Side-chain swaps in a minibinder for a Streptococcus DUF5085 protein

Our target is a DUF5085 family protein from Streptococcus: MAELLEGRNQTLTLSNVWSIDYTVEADKIGIAFKDALDSITAAGYTLKTDLFYSTPQVEGHDGMLDITVYLPVNEDYLGEEVELAEFNSYFSISTMYGVRTSSTKPEDFDKALDRLQAMLLEDKCQEASPIFFMSSKINGTVYTDIRIGVRFE

The minibinder we start from is: MSSELFRRKLARLKEGPLDIQISRFLRALRKAREQGFPPLSAEQAREAIAVFESHPDFEESPVGRALLEELKRYRP

Computed backbone of the complex, before any changes:
Amino acid sequence: MAELLEGRNQTLTLSNVWSIDYTVEADKIGIAFKDALDSITAAGYTLKTDLFYSTPQVEGHDGMLDITVYLPVNEDYLGEEVELAEFNSYFSISTMYGVRTSSTKPEDFDKALDRLQAMLLEDKCQEASPIFFMSSKINGTVYTDIRIGVRFE
Amino acid sequence: MSSELFRRKLARLKEGPLDIQISRFLRALRKAREQGFPPLSAEQAREAIAVFESHPDFEESPVGRALLEELKRYRP
Repeated sequence: MAELLEGRNQTLTLSNVWSIDYTVEADKIGIAFKDALDSITAAGYTLKTDLFYSTPQVEGHDGMLDITVYLPVNEDYLGEEVELAEFNSYFSISTMYGVRTSSTKPEDFDKALDRLQAMLLEDKCQEASPIFFMSSKINGTVYTDIRIGVRFE
Repeated sequence: MSSELFRRKLARLKEGPLDIQISRFLRALRKAREQGFPPLSAEQAREAIAVFESHPDFEESPVGRALLEELKRYRP
């Protein structure tokens, strides 16, 4: 019961971010990550922090999920394009709510998403971004933050 | 789409279903269409469809089926 951690009013600010869009089966997200990393590496870029992804909706269509993979890199734009990818020198979401889980089970991701939506209802705020899935490893444990940008109206 | 970029993408489709490369191609086509820019000529679309239909394994892939549907939007 104590495995979910909540955060309000978080900020995400990054520089030099490559973005690549995919439509994949949910069990193929890891393969999309490898493709994205290989693409930027071939163009001469190196990851600054772990890559992450977003989706506009948690439910797919025809067994497919639309995602965007984000790759923060150390280098400014080198002048050569990564094919079918977008570079942003500045990436920022000023106000985010998030829920952290240490589980990879789909039902635990669903619980985290349900809690995130409950937080929006409690605070009477609206979605202002896609849903982000950001993993990190802290002292050997993998955590996933499920985060969304919010707007108060 | 330039002829050279198109032929590279077509060659990858001929190698069989590379779900990830098909996925990236599909998302690029949809994005261009949503922005009001048709990314392929009718001739390019017909050529890609012919390649797709010659490889029945593509029909077993949801990404392959979605790409076929997108390509048909540019055929007269």

Nothing here comes from a measurement; every structure and every effect on binding is a computed prediction.

Our first mutant carries R27K and K31I, both in the binder's second helix. Arg27 lies against the target's Asp21, Tyr22, Thr23 and Asp66 and hydrogen bonds to its backbone at Tyr22 and Ile67. Both Arg27 and Lys31 form salt bridges with target Asp21. Taken together, the swaps are predicted to disfavor binding strongly, and the binder can no longer be placed reliably. Lysine keeps the charge but probably cannot reproduce arginine's spread of hydrogen bonds, though losing Lys31 may matter too.

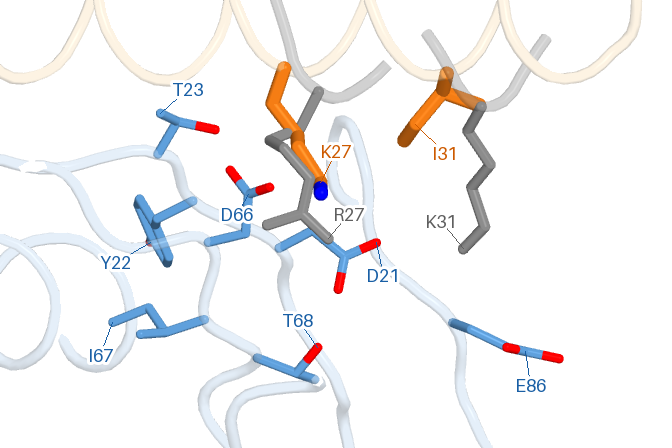
R27K and K31I, with old side chains in gray, new ones in orange, and target residues including Asp21, Tyr22 and Asp66 in blue. Only one of the repeated predictions is pictured each time, with dashes for its possible hydrogen bonds; the discussion ignores those that don't recur across predictions.

Now consider R24A, on the same helix. Arg24 rests on the target's Ile20 and Tyr22, pairs with its Asp35, and hydrogen bonds to its Ser39 and the backbone of its Glu83. Introducing R24A sharply decreases predicted affinity, and no dependable complex emerges. A methyl group can reach none of those polar partners, which suggests that this arginine is an anchor.

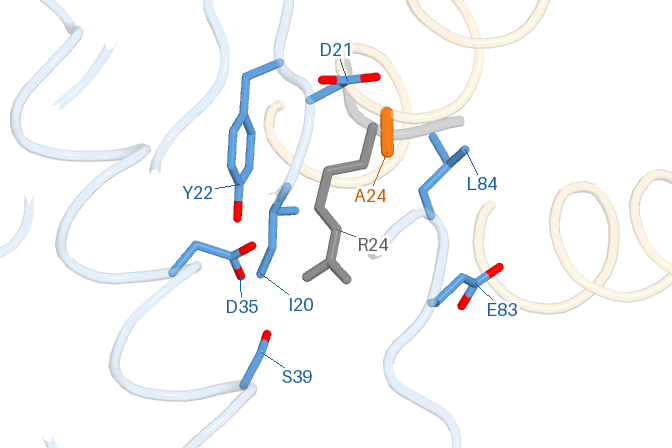
R24A beside target Ile20, Tyr22, Asp35, Ser39 and Glu83.

R27M takes us back to the arginine that holds target Asp21 and the nearby backbone. The predicted binding outlook is negative, and the binder's placement becomes uncertain. Methionine is long but has no charge or hydrogen bond donors, so length alone seems insufficient here.

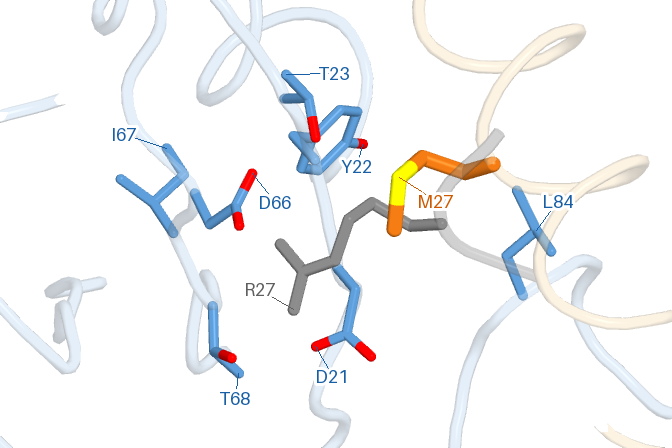
R27M with target Asp21, Tyr22, Thr23, Asp66 and Ile67.

Next, R24Q replaces the partner of target Asp35, while P38A changes a loop proline with no lasting target contact. With both in place, the binder is predicted to fall far below its parent, the best design so far, and it finds no convincing position. Glutamine can hydrogen bond, but it is shorter than arginine and neutral. Given the alanine result, it is the likelier cause.

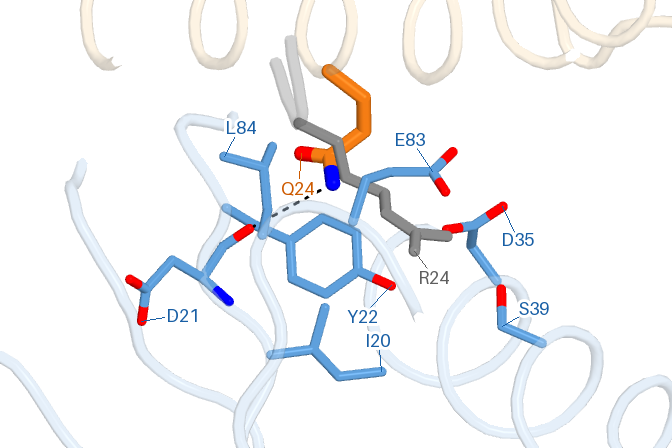
R24Q near target Tyr22, Asp35 and Ser39.

Let's move to the first helix for L5V, where Leu5 leans on target Glu83. Taken on its own, this swap is predicted to favor binding. The smaller valine only grazes Glu83, so the contacts don't explain the gain. This mutant becomes the parent, and Val5 carries forward.

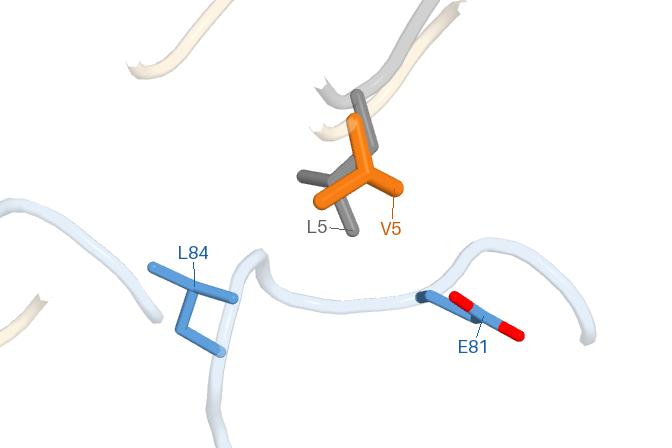
L5V near target Glu81 and Leu84, with the old binder laid onto the new pose.

To that parent we add M1V, R24W and V63H. Met1 brushes target Leu84, Arg24 holds its network around target Asp35, and Val63, in the fifth helix, touches target Met64. Introducing the trio greatly lowers predicted affinity and leaves no trustworthy pose. Tryptophan offers bulk without a charge for Asp35, a plausible cause, although the other swaps may contribute.

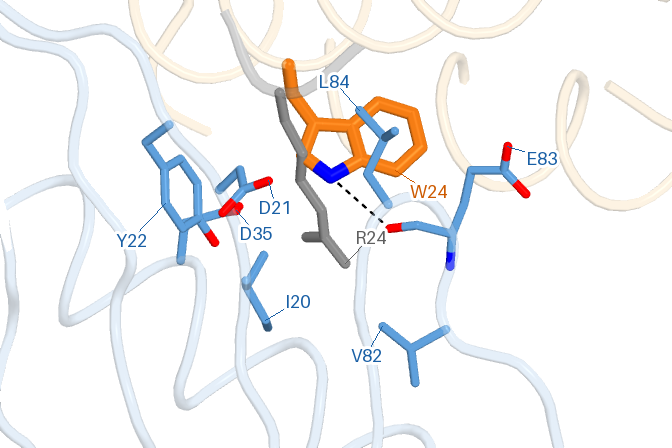
R24W among target Ile20, Tyr22, Asp35 and Glu83.

I20F and S23A both sit early in the second helix. The binder's Ile20 nestles among target Tyr22, Ile31, Ala32 and Asp35, and its Ser23 hydrogen bonds to the backbone of target Thr23. The computed outlook is strongly negative, with no settled binding mode. A rigid ring may fit that patch poorly, and alanine lacks serine's hydroxyl, but this mutant cannot separate the effects.

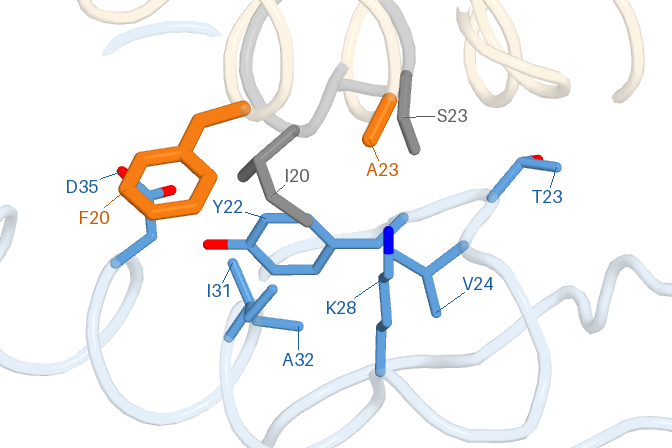
I20F and S23A with target Tyr22, Thr23, Ile31 and Ala32.

What about R8K with K31T? In the parent, Arg8 on the first helix forms a salt bridge with target Glu83, and Lys31 bridges to target Asp21 and Glu86. With these swaps in place, the binder is expected to underperform the parent. Lys8 touches Glu83 without the salt bridge, and Thr31 hardly reaches Asp21. Poorer charge pairing with this acidic surface is the likely reason.

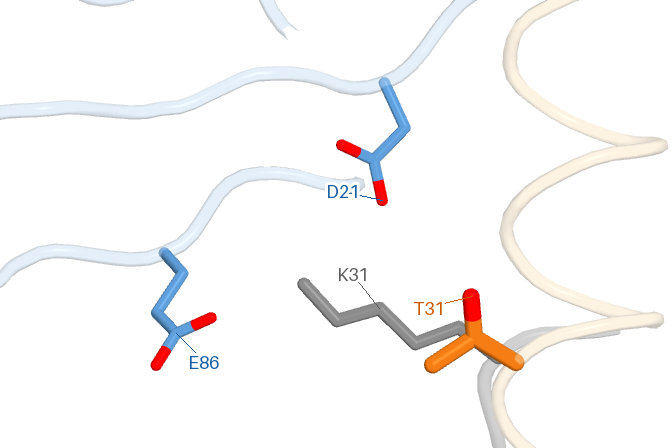
K31T alongside target Asp21 and Glu86.

Another pair is R8F and D19K. Arg8, again, pairs with target Glu83, while Asp19, on the second helix, only skims target Lys28 in this parent. Together, the swaps are predicted to disfavor binding heavily. There is no reliable complex to inspect, but we can suspect both the lost salt bridge and a new positive charge near the target's lysine.

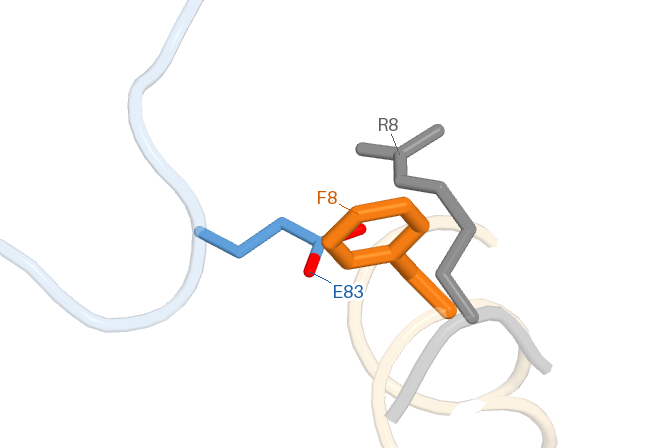
R8F near target Glu83, with the mutant laid onto the earlier design's pose.

Q35R changes a glutamine late in the second helix that has no consistent target contact. Introducing it leaves predicted affinity about unchanged, so we keep the parent. Arg35 does form a salt bridge with target Glu86. Perhaps a pair at the rim gains little over having both charges in water.

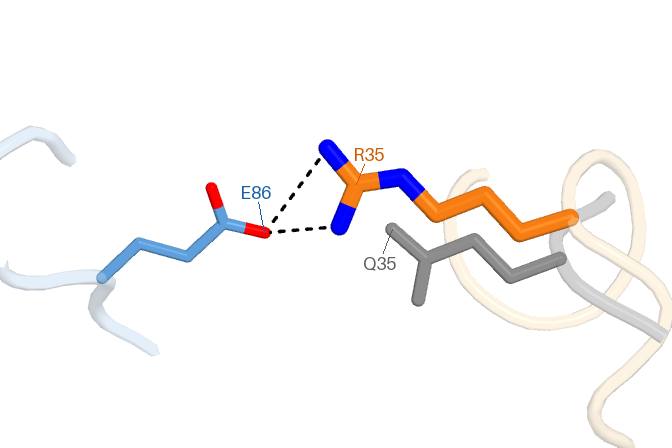
Q35R and target Glu86.

R24A now comes up again, this time alongside Val5, with Arg24 still engaging target Asp35, Ser39 and the Glu83 backbone beforehand. The predicted outlook is again strongly negative, and the pose is again uncertain. The gain at position 5 apparently cannot cover for this arginine.

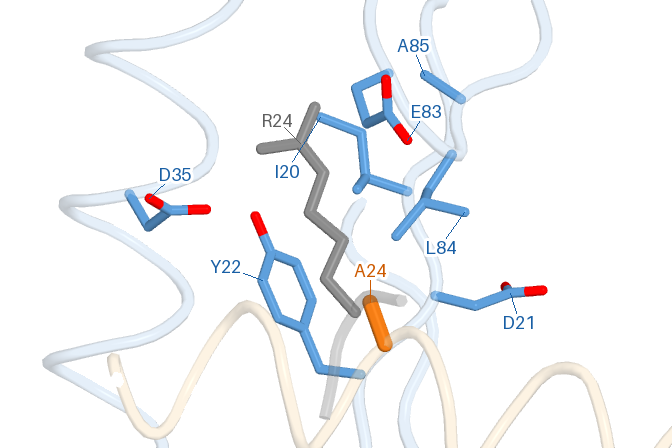
R24A with target Ile20, Tyr22, Asp35 and Glu83.

Now take K9Q, L18S and A28Y. Lys9 on the first helix and Ala28 on the second both touch target Leu84, while Leu18 sits in a loop without a regular target partner. With all three in place, the binder is predicted to outperform the parent by a wide margin. Gln9 keeps the Leu84 contact and adds a hydrogen bond to target Glu83, and Tyr28 lies against Leu84. Better coverage of that target loop may outweigh the loss of the binder's Gln21 hydrogen bond to Asp35 and its Arg27 salt bridge to Asp21. No single swap can take the credit, and all three enter the new parent.

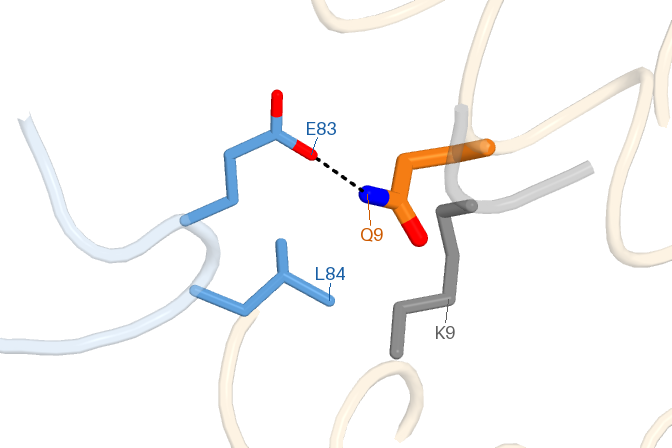
K9Q beside target Glu83 and Leu84.

Our next mutant combines V5R, R12L and F25V. In this parent, Val5 touches target Glu83, Arg12 on the same helix forms a salt bridge with it, and Phe25 on the second helix rests on target Leu84. As a group, the swaps are predicted to disfavor binding. Arg5 finds target Glu81, but Leu12 makes no lasting contact, Val25 scarcely reaches Leu84, and Gln9 slips off that leucine. The binder's Arg27 also trades its bridge with target Asp66 for one with Asp21. A looser hold on Glu83 and Leu84 is a reasonable explanation.

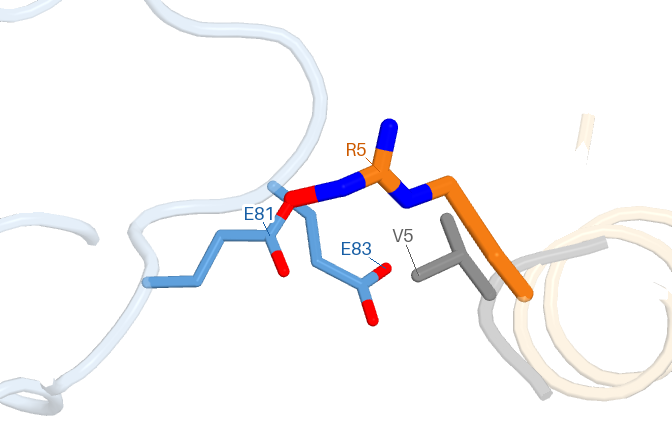
V5R with target Glu81 and Glu83.

Then we have I20F, Y28E and E60Y. The binder's Ile20 occupies the patch by target Tyr22 and Ile31, Tyr28 covers target Leu84, and Glu60, in the fourth helix, has no stable contact. Introducing these swaps decreases predicted affinity steeply. Phe20 loses Tyr22, Glu28 still touches Leu84 but brings negative charge close to target Asp21, and Tyr60 stays uninvolved. The binder's Phe25 and Arg27 lose contacts, while its Ser23, Leu26 and Arg30 gain some. Repulsion and an ill-fitting ring may both be unsettling the helix.

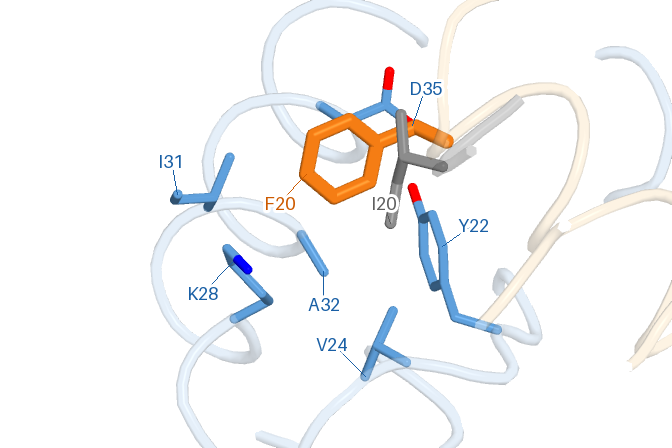
I20F among target Tyr22, Ile31, Ala32 and Asp35.

L26Y and P76Q change a second-helix leucine and the binder's terminal proline, neither in steady contact with the target. The predicted binding outlook is positive. Tyr26 now lies against target Thr23, Arg27 regains its bridge to target Asp21, and Arg30 pairs with target Asp66. Gln76 remains out of contact, so the tyrosine is the likelier contributor, though it isn't tested alone. Both swaps carry forward into the new parent.

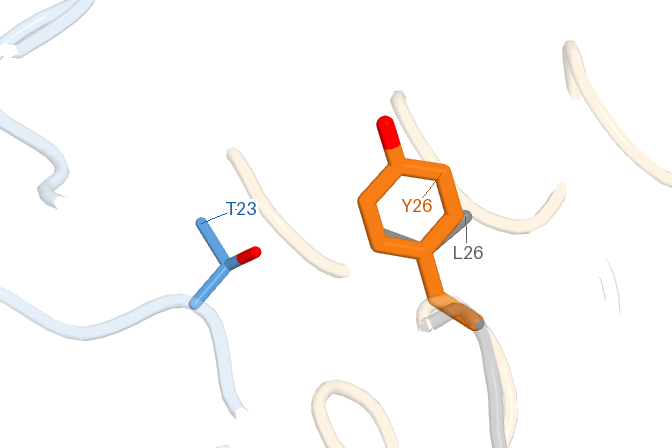
L26Y next to target Thr23.

P17G and F37R alter binder loop residues that likewise lack regular target contacts. With them in place, the binder is predicted to roughly match the parent, which we retain. Val5 picks up contact with target Glu83, but neither new residue engages the target, which probably explains the indifference.

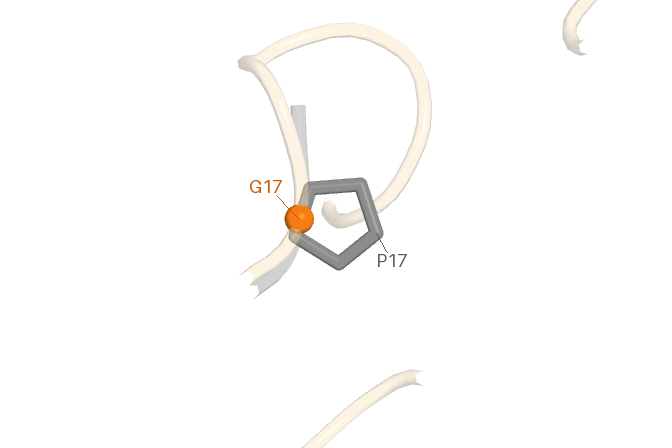
P17G, with no target residue close enough to be drawn.

Now we see S23A alone, at the serine that hydrogen bonds to the backbone of target Thr23. Taken on its own, it is predicted to disfavor binding. Ala23 makes a backbone-to-backbone hydrogen bond with Thr23, but the binder's Arg27 loses its Asp21 salt bridge, its bond to the Tyr22 backbone and its contact with Thr23. The serine's hydroxyl may help hold the helix where that arginine works best.

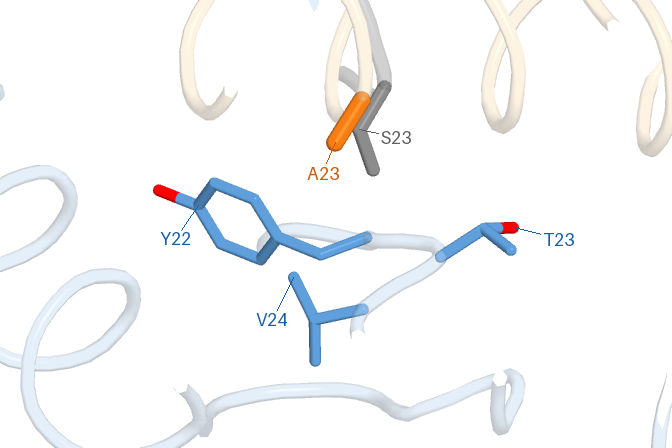
S23A with target Tyr22, Thr23 and Val24.

Consider Q9L, R27S and P62N. Gln9 bonds to target Glu83 and touches Leu84, Arg27 bridges target Asp21 and Asp66, and Pro62 in the fifth helix meets target Met64. Introducing the three lowers predicted affinity. Leu9 keeps only the Leu84 contact, and Asn62 stays on Met64. Ser27 still touches target Asp21 and Tyr22 and hydrogen bonds to Thr23, but the salt bridges are gone. That fits the earlier losses at position 27, although the missing Gln9 bond may add to it.

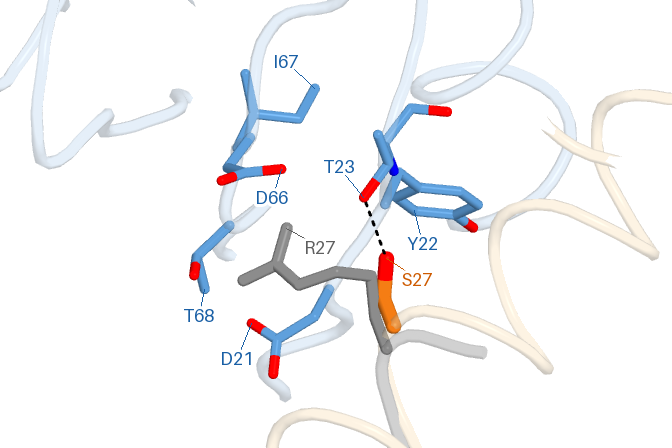
R27S near target Asp21, Tyr22, Thr23 and Asp66.

Y26I replaces the tyrosine lying against target Thr23. The computed binding outlook is strongly negative. Ile26 makes no sustained contact, and the binder also loses the Arg30 bridge to target Asp66, the Pro62 contact with target Met64 and the Val63 contact with Thr23. Leucine did not engage the target from here either, so the tyrosine's longer, flat side chain probably supports this whole edge of the interface.

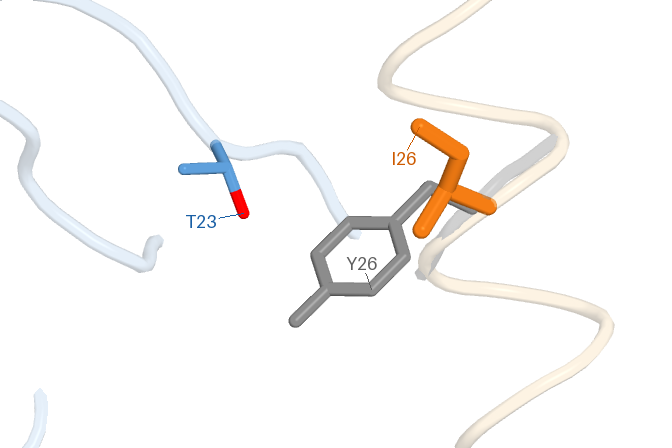
Y26I beside target Thr23.

The best design overall therefore carries L5V, K9Q, L18S, L26Y, A28Y and P76Q. Its interface is modelled with confidence, and it is predicted to bind far better than the starting design. Here is its sequence: MSSEVFRRQLARLKEGPSDIQISRFYRYLRKAREQGFPPLSAEQAREAIAVFESHPDFEESPVGRALLEELKRYRQ

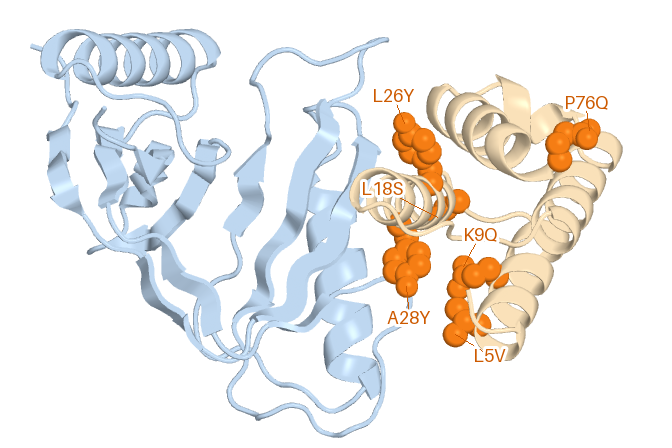
The whole final complex, with the target in pale blue, the binder in pale orange, and side chains that differ from the start as orange spheres.

So what does this target want? The predictions favor a second helix that presents positive charge to an acidic surface. Above all, they favor arginine at binder position 24, reaching target Asp35, Ser39 and the Glu83 backbone, and arginine at 27, reaching target Asp21, Asp66 and the neighboring strand backbone. They also favor serine at 23 and tyrosine at 26, both meeting target Thr23.

With less certainty, since the evidence comes from combined swaps or contacts alone, they favor isoleucine at binder position 20 and basic residues at 8, 30 and 31. Around target Leu84, they favor aromatic side chains at binder positions 25 and 28, plus a glutamine at 9 that also bonds to target Glu83.

The predictions argue against replacing either central arginine, removing the hydroxyl at 23, or putting a branched aliphatic residue at 26, and probably against phenylalanine at 20 or an acid at 28. An extra salt bridge at the rim is predicted to add little, so the better prospect is a swap that leaves the central arginines well seated and builds contact around them.